# Editing a minibinder against a phage tail protein

A tryptophan sits on a strand of this Streptomyces phage tail protein, offering a binder a broad aromatic face. The site also includes small polar side chains, hydrophobic patches and charged loops.

Target sequence: MQLVLDPPRGVAPVRLGMTLDEAVAAVSAWGEPRVYGADAVRDFDLVSTEYHGIGFQAALERDHRVTAVTVWAPDEDEALDVQVLLDGLDVFRTPADEILAHAARNGRHVNDEDPEAPYVPGVTLAFTRATSQDVPRDATGLPIRFTSVLVADEKYRTAEPLRASGEAGA

The starting minibinder, 82 residues long: MKELSKKERRKLKKLLHEKFGHMVEKFKMLDDNTLVVFLRYGVKLYSFDYDLNTGDVSYYKSTPDPVISIIFKVKNIIKEFV

Predicted structure:
Amino acid sequence: MQLVLDPPRGVAPVRLGMTLDEAVAAVSAWGEPRVYGADAVRDFDLVSTEYHGIGFQAALERDHRVTAVTVWAPDEDEALDVQVLLDGLDVFRTPADEILAHAARNGRHVNDEDPEAPYVPGVTLAFTRATSQDVPRDATGLPIRFTSVLVADEKYRTAEPLRASGEAGA
Amino acid sequence: MKELSKKERRKLKKLLHEKFGHMVEKFKMLDDNTLVVFLRYGVKLYSFDYDLNTGDVSYYKSTPDPVISIIFKVKNIIKEFV
Repeated sequence: MQLVLDPPRGVAPVRLGMTLDEAVAAVSAWGEPRVYGADAVRDFDLVSTEYHGIGFQAALERDHRVTAVTVWAPDEDEALDVQVLLDGLDVFRTPADEILAHAARNGRHVNDEDPEAPYVPGVTLAFTRATSQDVPRDATGLPIRFTSVLVADEKYRTAEPLRASGEAGA
Repeated sequence: MKELSKKERRKLKKLLHEKFGHMVEKFKMLDDNTLVVFLRYGVKLYSFDYDLNTGDVSYYKSTPDPVISIIFKVKNIIKEFV
């Protein structure tokens, strides 16, 4: 089984810019998704589902349309028969540094100023390698593999909100 | 509660993802009494500590105001869970 990351279009069958109903319909072949409406703690809608145990979630952050799709690695003690592919490489089974090097060789502009959250702007790809308990780590203490990936549109927040004195935080 | 079992951590992870989506990436136990929670705001990753004994949070002074708002929302959900 495969999930293909297709920036800037999305993660098939979900495309960025879909309405809530379109996103629900797009993933319904996998089973009935859960829809979580905006509330006091989160001000946007979510479509949440799984593809063979891989967590998959579309966020409708702007204009009630999908702005981001997030895929999470399985837990460390789960063996799942699903590949999550970027440019033919499984982003959760390949060392993170190898994924980033391959992306750069394929012409993607990788920003790795924060090594726990490298990203490719404009398309947008954002990764996380900071959060797992009990995983293999490199000499600097970073998890060797990514724990999540997000595909979002070109308007996705790539700049930090500015403070009077806080421009250096991004 | 002073610490979370592996099963409790799985339940909390699922709850936080259901409540906050990708705004909450994950968390880990820093020590027996402390969660480090990682938040995504745009492409950036932020963290805060949650003290399981007191329910208090701590975060860097450089944390932007929108992220601080999210931290307190997440704090309240964790407090109800534990």

Every structure and outcome here is computed, so even plausible effects on binding are unmeasured predictions. Each variant makes one edit to the parent sequence, meaning the best binder so far, and is compared with it.

## 1. Leucine in place of Tyr46

Tyr46, on the binder's third strand, grazes target Glu160. Does leucine here cost us any binding?

Prediction: No cost; binding holds. Leucine makes no lasting target contact, suggesting that the ring contributes little at this stage. The parent sequence stays.

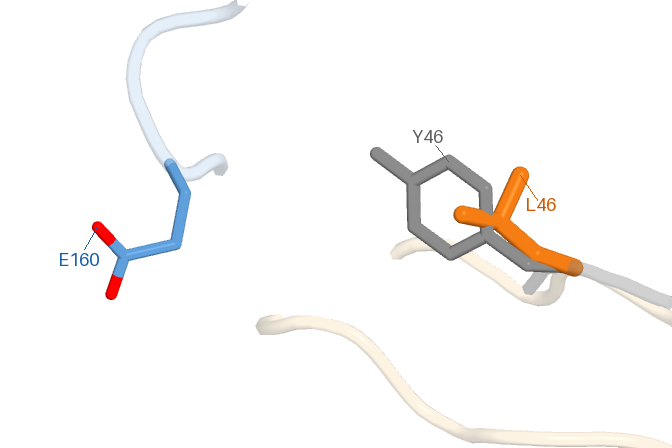
Leucine in place of Tyr46 near target Glu160, with the old side chain gray, the new one orange and the target blue. The close-ups each come from a single predicted structure, whose polar contacts are dashed; the text follows the consensus of the predictions, so the two can differ.

## 2. Tyrosine in place of Arg40

Arg40, on the binder's second strand, hydrogen-bonds to the target's Thr128 and Phe127 backbone. Is tyrosine positive, negative or null for affinity?

Prediction: Negative, most likely. The variant cannot be placed reliably on the target, so its contacts are unknown. A rigid ring may be a poor substitute for arginine's flexible reach. Arg40 stays.

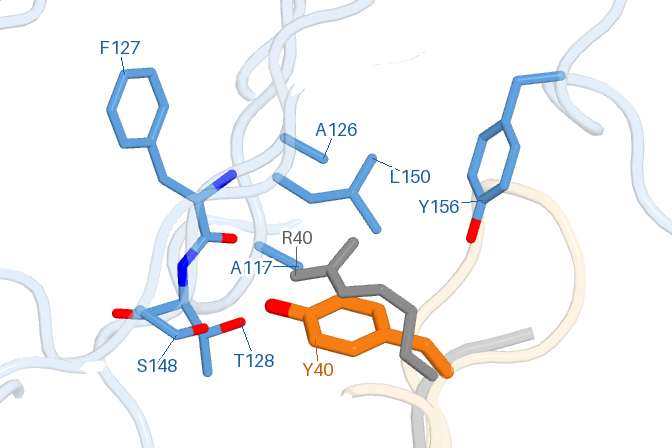
Tyrosine in place of Arg40, overlaid on the parent's pose near target Phe127, Thr128 and Leu150.

## 3. Aspartate in place of Glu25

On the binder's first strand, Glu25 rests against target Thr128 and hydrogen-bonds to it and Ser148. Would aspartate raise or lower binding?

Prediction: Raise it, most likely. Aspartate keeps those contacts, while binder His22, Met23 and Met29 gain packing against target Phe44, Arg42 and Gln133, respectively. Being one carbon shorter, it may let the surfaces settle closer. The edit carries forward.

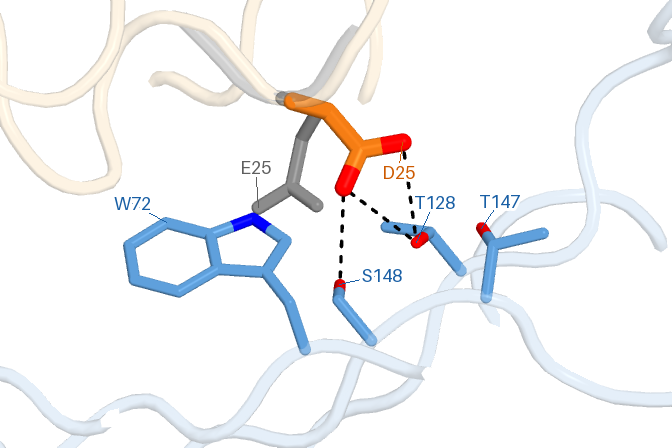
Aspartate in place of Glu25, with target Trp72, Thr128 and Ser148.

## 4. Lysine in place of Arg10

In the current parent sequence, Arg10 on the first helix only brushes target Asp75. Does lysine cost us anything?

Prediction: No, binding holds. Lysine forms a salt bridge with target Asp77, while binder Met29 leaves target Gln133. Exposed charge pairs often add little because water competes for them. The edit is set aside.

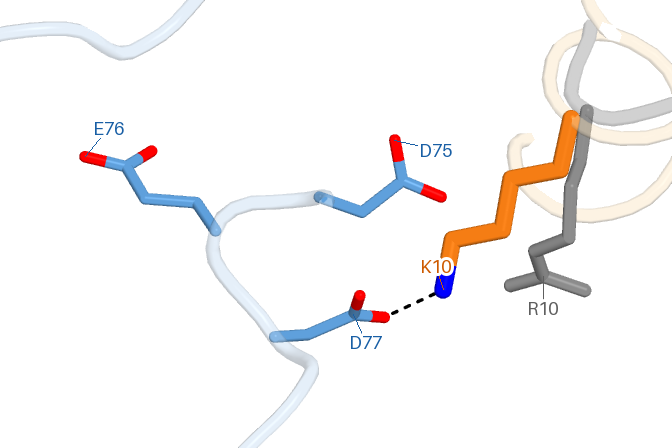
Lysine in place of Arg10, with target Asp75, Glu76 and Asp77.

## 5. Isoleucine in place of Lys28

Lys28, on the binder's first strand, lies against target Thr131 and Ser132, near the positive charge of target Arg137. How does isoleucine rate for affinity?

Prediction: Positive, most likely. Isoleucine still touches Ser132, though some packing is lost here and elsewhere. Relief from charge repulsion may outweigh that loss, and its branched shape suits a strand. Ile28 joins the parent sequence.

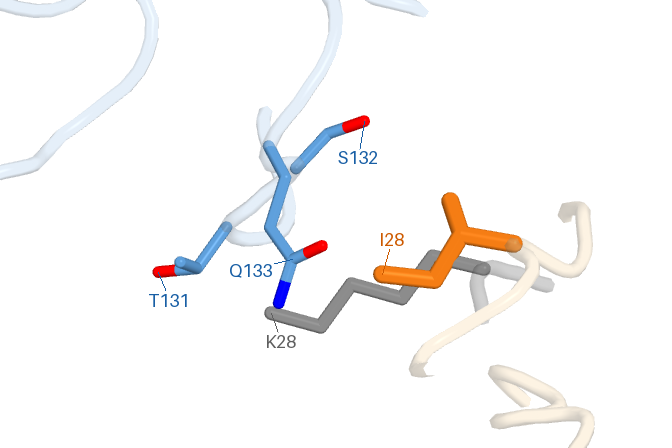
Isoleucine in place of Lys28, with target Thr131, Ser132 and Gln133.

## 6. Arginine in place of Lys14

Lys14, on the binder's first helix, scarcely reaches target Glu50. Should we expect arginine to raise or lower binding?

Prediction: Neither; binding likely stays about the same. Arginine forms a salt bridge with Glu50, another charge pair with no evident payoff. Lys14 remains.

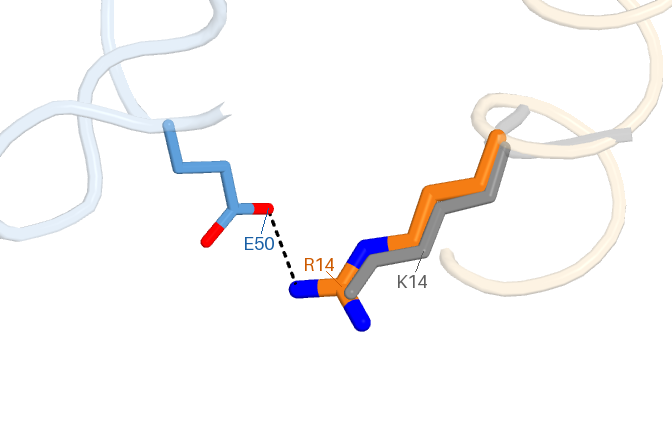
Arginine in place of Lys14, with target Glu50.

## 7. Isoleucine in place of Met23

Met23, in a binder loop, nestles against target Arg42 and Phe44. Is any binding lost with isoleucine?

Prediction: No, it holds. Isoleucine gives up Arg42 but keeps Phe44, so hydrophobic contact with that ring may be enough. The parent sequence is unchanged.

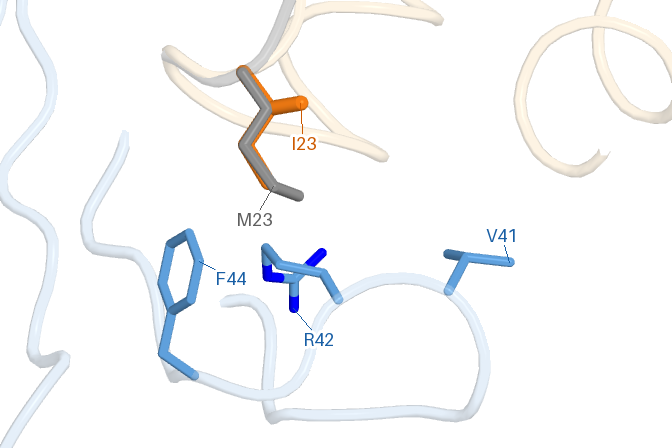
Isoleucine in place of Met23, with target Val41, Arg42 and Phe44.

## 8. Arginine in place of His17

His17, on the binder's first helix, leans on target Trp72 and hydrogen-bonds to it, with a backbone hydrogen bond to target Gln57. Is arginine positive, negative or null?

Prediction: Positive, most likely. The hydrogen bond to Trp72 goes, but the packing and the Gln57 bond remain. Arginine's flat, charged tip may favor the aromatic face through a cation–π interaction. Arg17 carries forward.

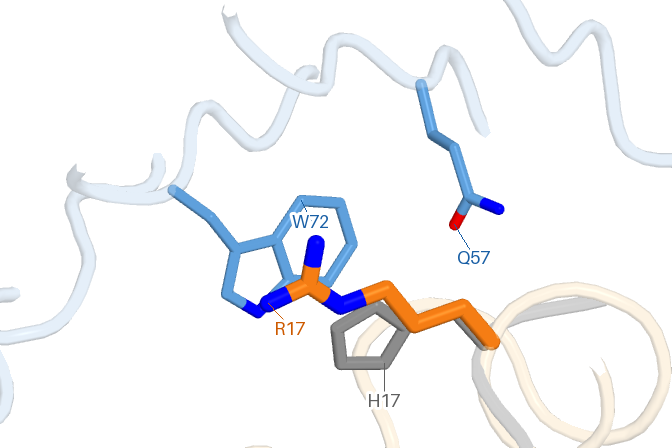
Arginine in place of His17, with target Gln57 and Trp72.

## 9. Lysine in place of Arg10

With Arg17 installed, binder Arg10 has no stable partner on the target. Does lysine cost any binding in this setting?

Prediction: No cost; binding holds. Lysine only skims target Asp75 and Asp77, and binder Lys26 loses its hydrogen bond to target Thr147. Either positive side chain seems acceptable, and Arg10 stays.

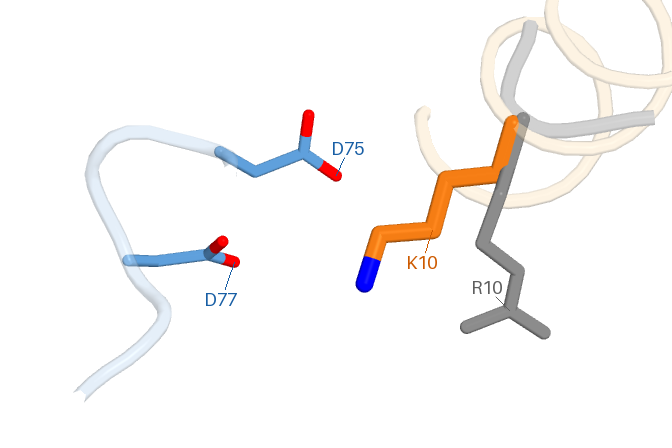
Lysine in place of Arg10, with target Asp75 and Asp77.

## 10. Glutamate in place of Asp25

Binder Asp25 hydrogen-bonds to target Thr128 and Ser148 and, through its backbone, to Trp72. How does returning to glutamate rate for affinity?

Prediction: Negative, most likely. Glutamate keeps the Ser148 bond and still touches Thr128, but loses its hydrogen bonds to Thr128 and Trp72. The charge is identical, so extra length is the likely problem. Asp25 stays.

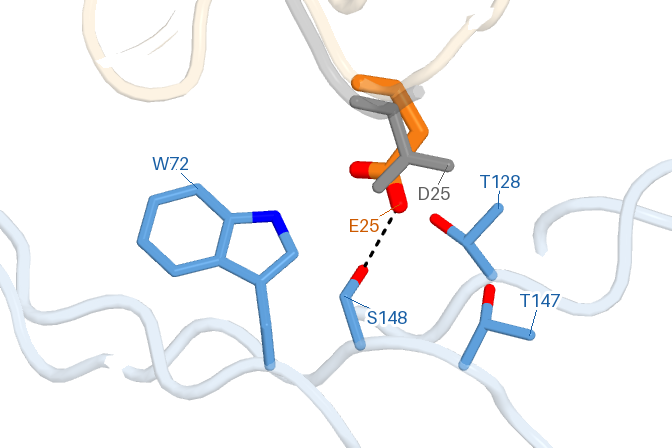
Glutamate in place of Asp25, with target Trp72, Thr128 and Ser148.

## 11. Tryptophan in place of Phe38

Phe38, on the binder's second strand, sits against target Ala130. Would tryptophan raise or lower binding?

Prediction: Neither, most likely. The larger ring extends over target Thr131 and Ser132 as well, but covering these polar loop residues may bring little reward. Phe38 is retained.

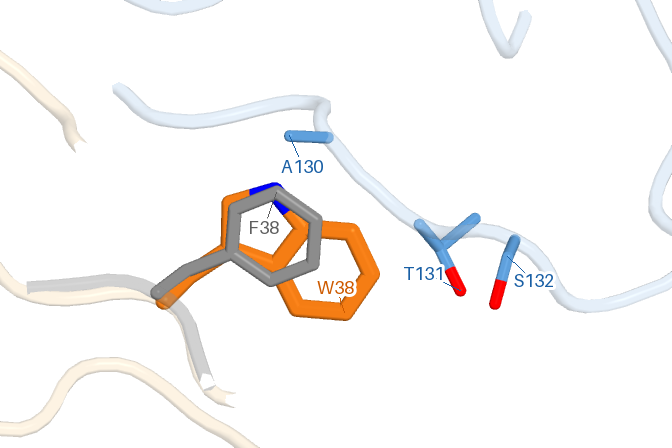
Tryptophan in place of Phe38, with target Ala130, Thr131 and Ser132.

## 12. Tryptophan in place of Asp25

Binder Asp25 fits against target Thr128, with hydrogen bonds there and to Ser148 and Trp72. Does tryptophan cost us binding?

Prediction: Yes, a great deal is lost. The ring touches target Thr128 and Ala130 but makes none of those bonds. Binder Arg17 also loses its bond to target Gln57, and binder Lys6 its salt bridge to target Asp77, suggesting that bulk here disturbs the wider interface. Asp25 remains.

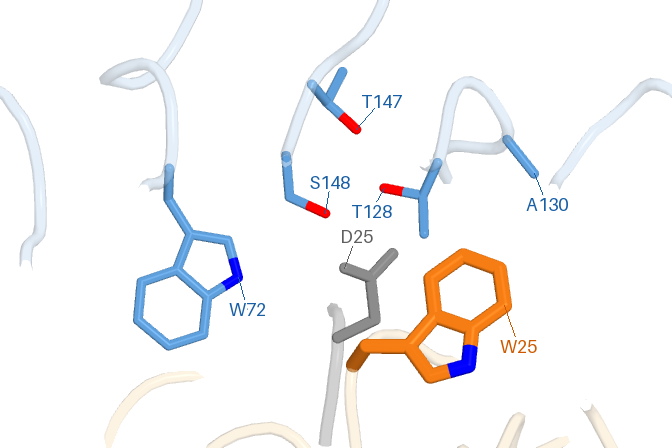
Tryptophan in place of Asp25, with target Trp72, Thr128, Ala130 and Ser148.

## 13. Glycine in place of Met1

Met1, at the binder's amino terminus, makes no persistent target contact. Is glycine positive, negative or null for affinity?

Prediction: Positive, most likely. Glycine has no steady partner either. Elsewhere, binder Val43 gains packing with target Ala126 and a backbone hydrogen bond with target Arg157, but the contacts do not explain how the edit helps. Gly1 carries forward.

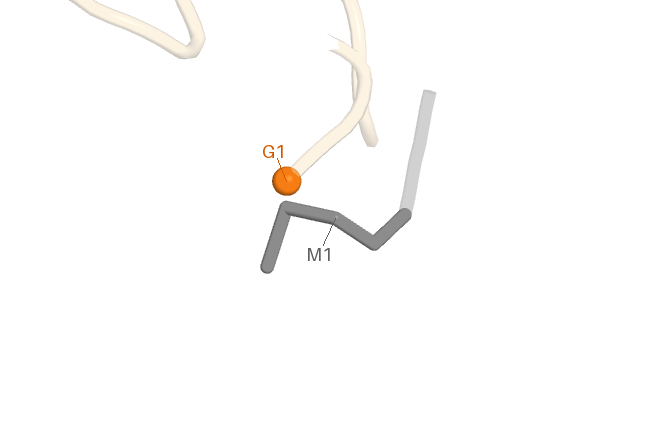
Glycine in place of Met1, with no target residue close enough to draw.

## 14. Leucine in place of Phe27

Phe27, on the binder's first strand, has no regular contact with the target. Would leucine raise or lower binding?

Prediction: Lower it, most likely. Leucine also stays clear of the target. Binder Lys6 and Arg10 gain salt bridges, but binder His22, Met23 and Asp25 lose contacts with target Phe44, Arg42 and Trp72, respectively. The phenyl ring may support this stretch from within the fold. Phe27 stays.

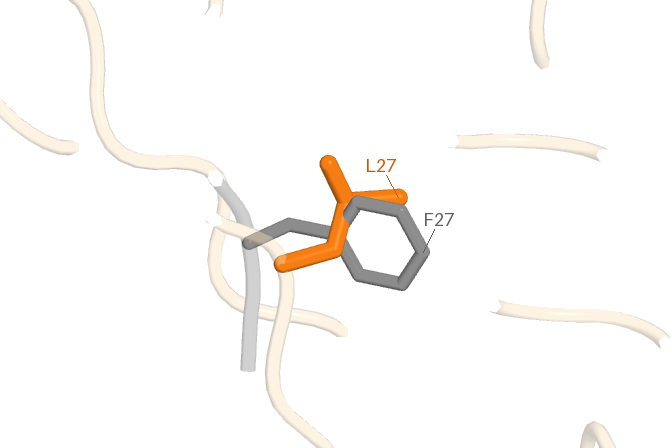
Leucine in place of Phe27, with no target residue close enough to draw.

## 15. Valine in place of Phe20

Phe20, on the binder's first helix, presses against target Val41. Does valine cost us anything?

Prediction: No, binding holds. Valine only grazes target Arg42 and Leu46, while binder His22 gains contact with target Trp72. The large ring appears dispensable, but the parent sequence stays.

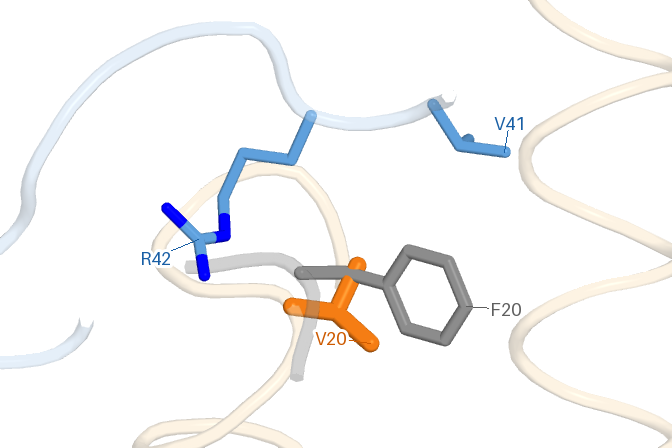
Valine in place of Phe20, with target Val41 and Arg42.

## 16. Histidine in place of Arg17

Binder Arg17 lies against target Trp72, its backbone bonded to target Gln57. How does restoring histidine rate for affinity?

Prediction: Negative, most likely. Histidine keeps those contacts and regains its hydrogen bond to Trp72, while binder Arg10 gains salt bridges. The decline despite these additions fits the idea that the tryptophan prefers a cation. Arg17 remains.

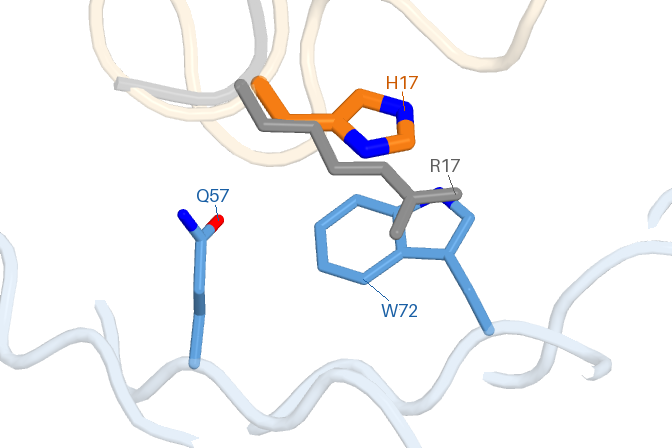
Histidine in place of Arg17, with target Gln57 and Trp72.

## 17. Aspartate in place of Val43

Val43, in a binder loop, tucks against target Tyr119, Ala126 and Thr158 and pairs backbone to backbone with Arg157. Would aspartate raise or lower binding?

Prediction: Lower it sharply, most likely. The binder adopts a different pose, in which aspartate touches Arg157 and makes a backbone hydrogen bond to it but loses valine's other partners. Burying a charge in this largely hydrophobic patch is probably too costly. Val43 stays.

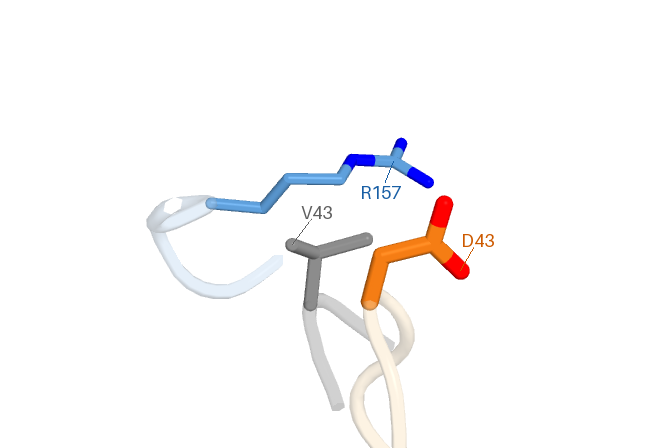
Aspartate in place of Val43 near target Arg157, with the old binder overlaid on the new pose.

## 18. Methionine in place of Lys19

Lys19, on the binder's first helix, hydrogen-bonds through its backbone to target Arg42. Does methionine cost us binding?

Prediction: Yes, and the loss is large. The backbone bond survives, so the contacts leave this result unexplained. Lys19 is kept.

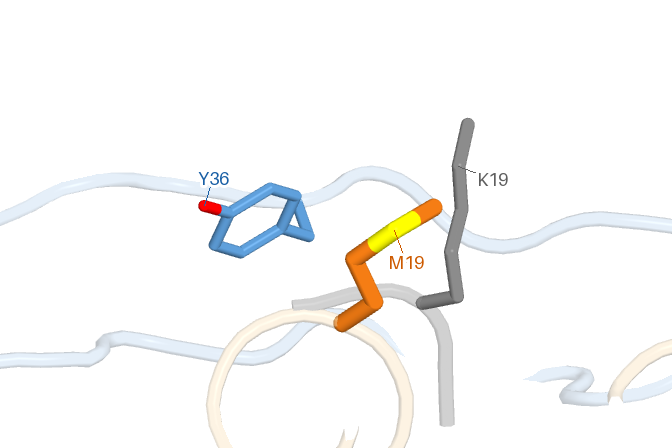
Methionine in place of Lys19, with target Tyr36.

## What this target wants

The best design combines Gly1, Arg17, Asp25 and Ile28, and is predicted to bind far better than the starting minibinder.

Final sequence: GKELSKKERRKLKKLLREKFGHMVDKFIMLDDNTLVVFLRYGVKLYSFDYDLNTGDVSYYKSTPDPVISIIFKVKNIIKEFV

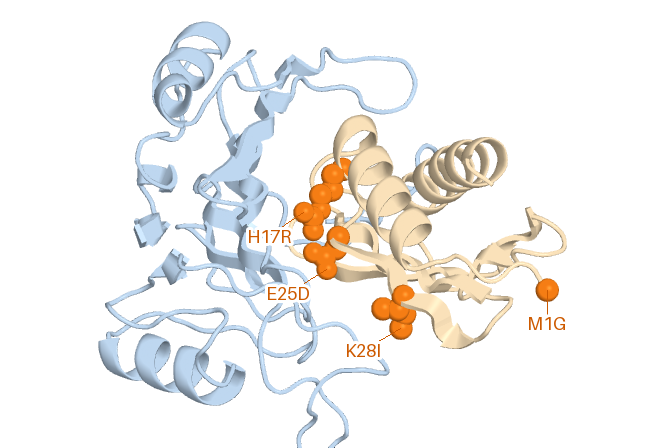
The final complex, with the target pale blue, the binder pale orange and side chains that differ from the start as orange spheres.

The predictions favor an interface built around binder positions 17, 25 and 43: arginine against target Trp72, a short aspartate bonded to target Thr128 and Ser148, and a hydrophobic valine against target Tyr119 and Ala126. They also favor uncharged isoleucine at binder position 28 and keeping Arg40. The binder's Phe27, Lys19 and Gly1 are preferred too, for reasons their own target contacts do not reveal.

The things to avoid are extra length or bulk at binder position 25, a negative charge at 43 and, probably, a positive charge at 28. Positions 10, 14, 20, 23, 38 and 46 tolerate the edits tried, but an added salt bridge or a larger ring among them brings no predicted gain in affinity.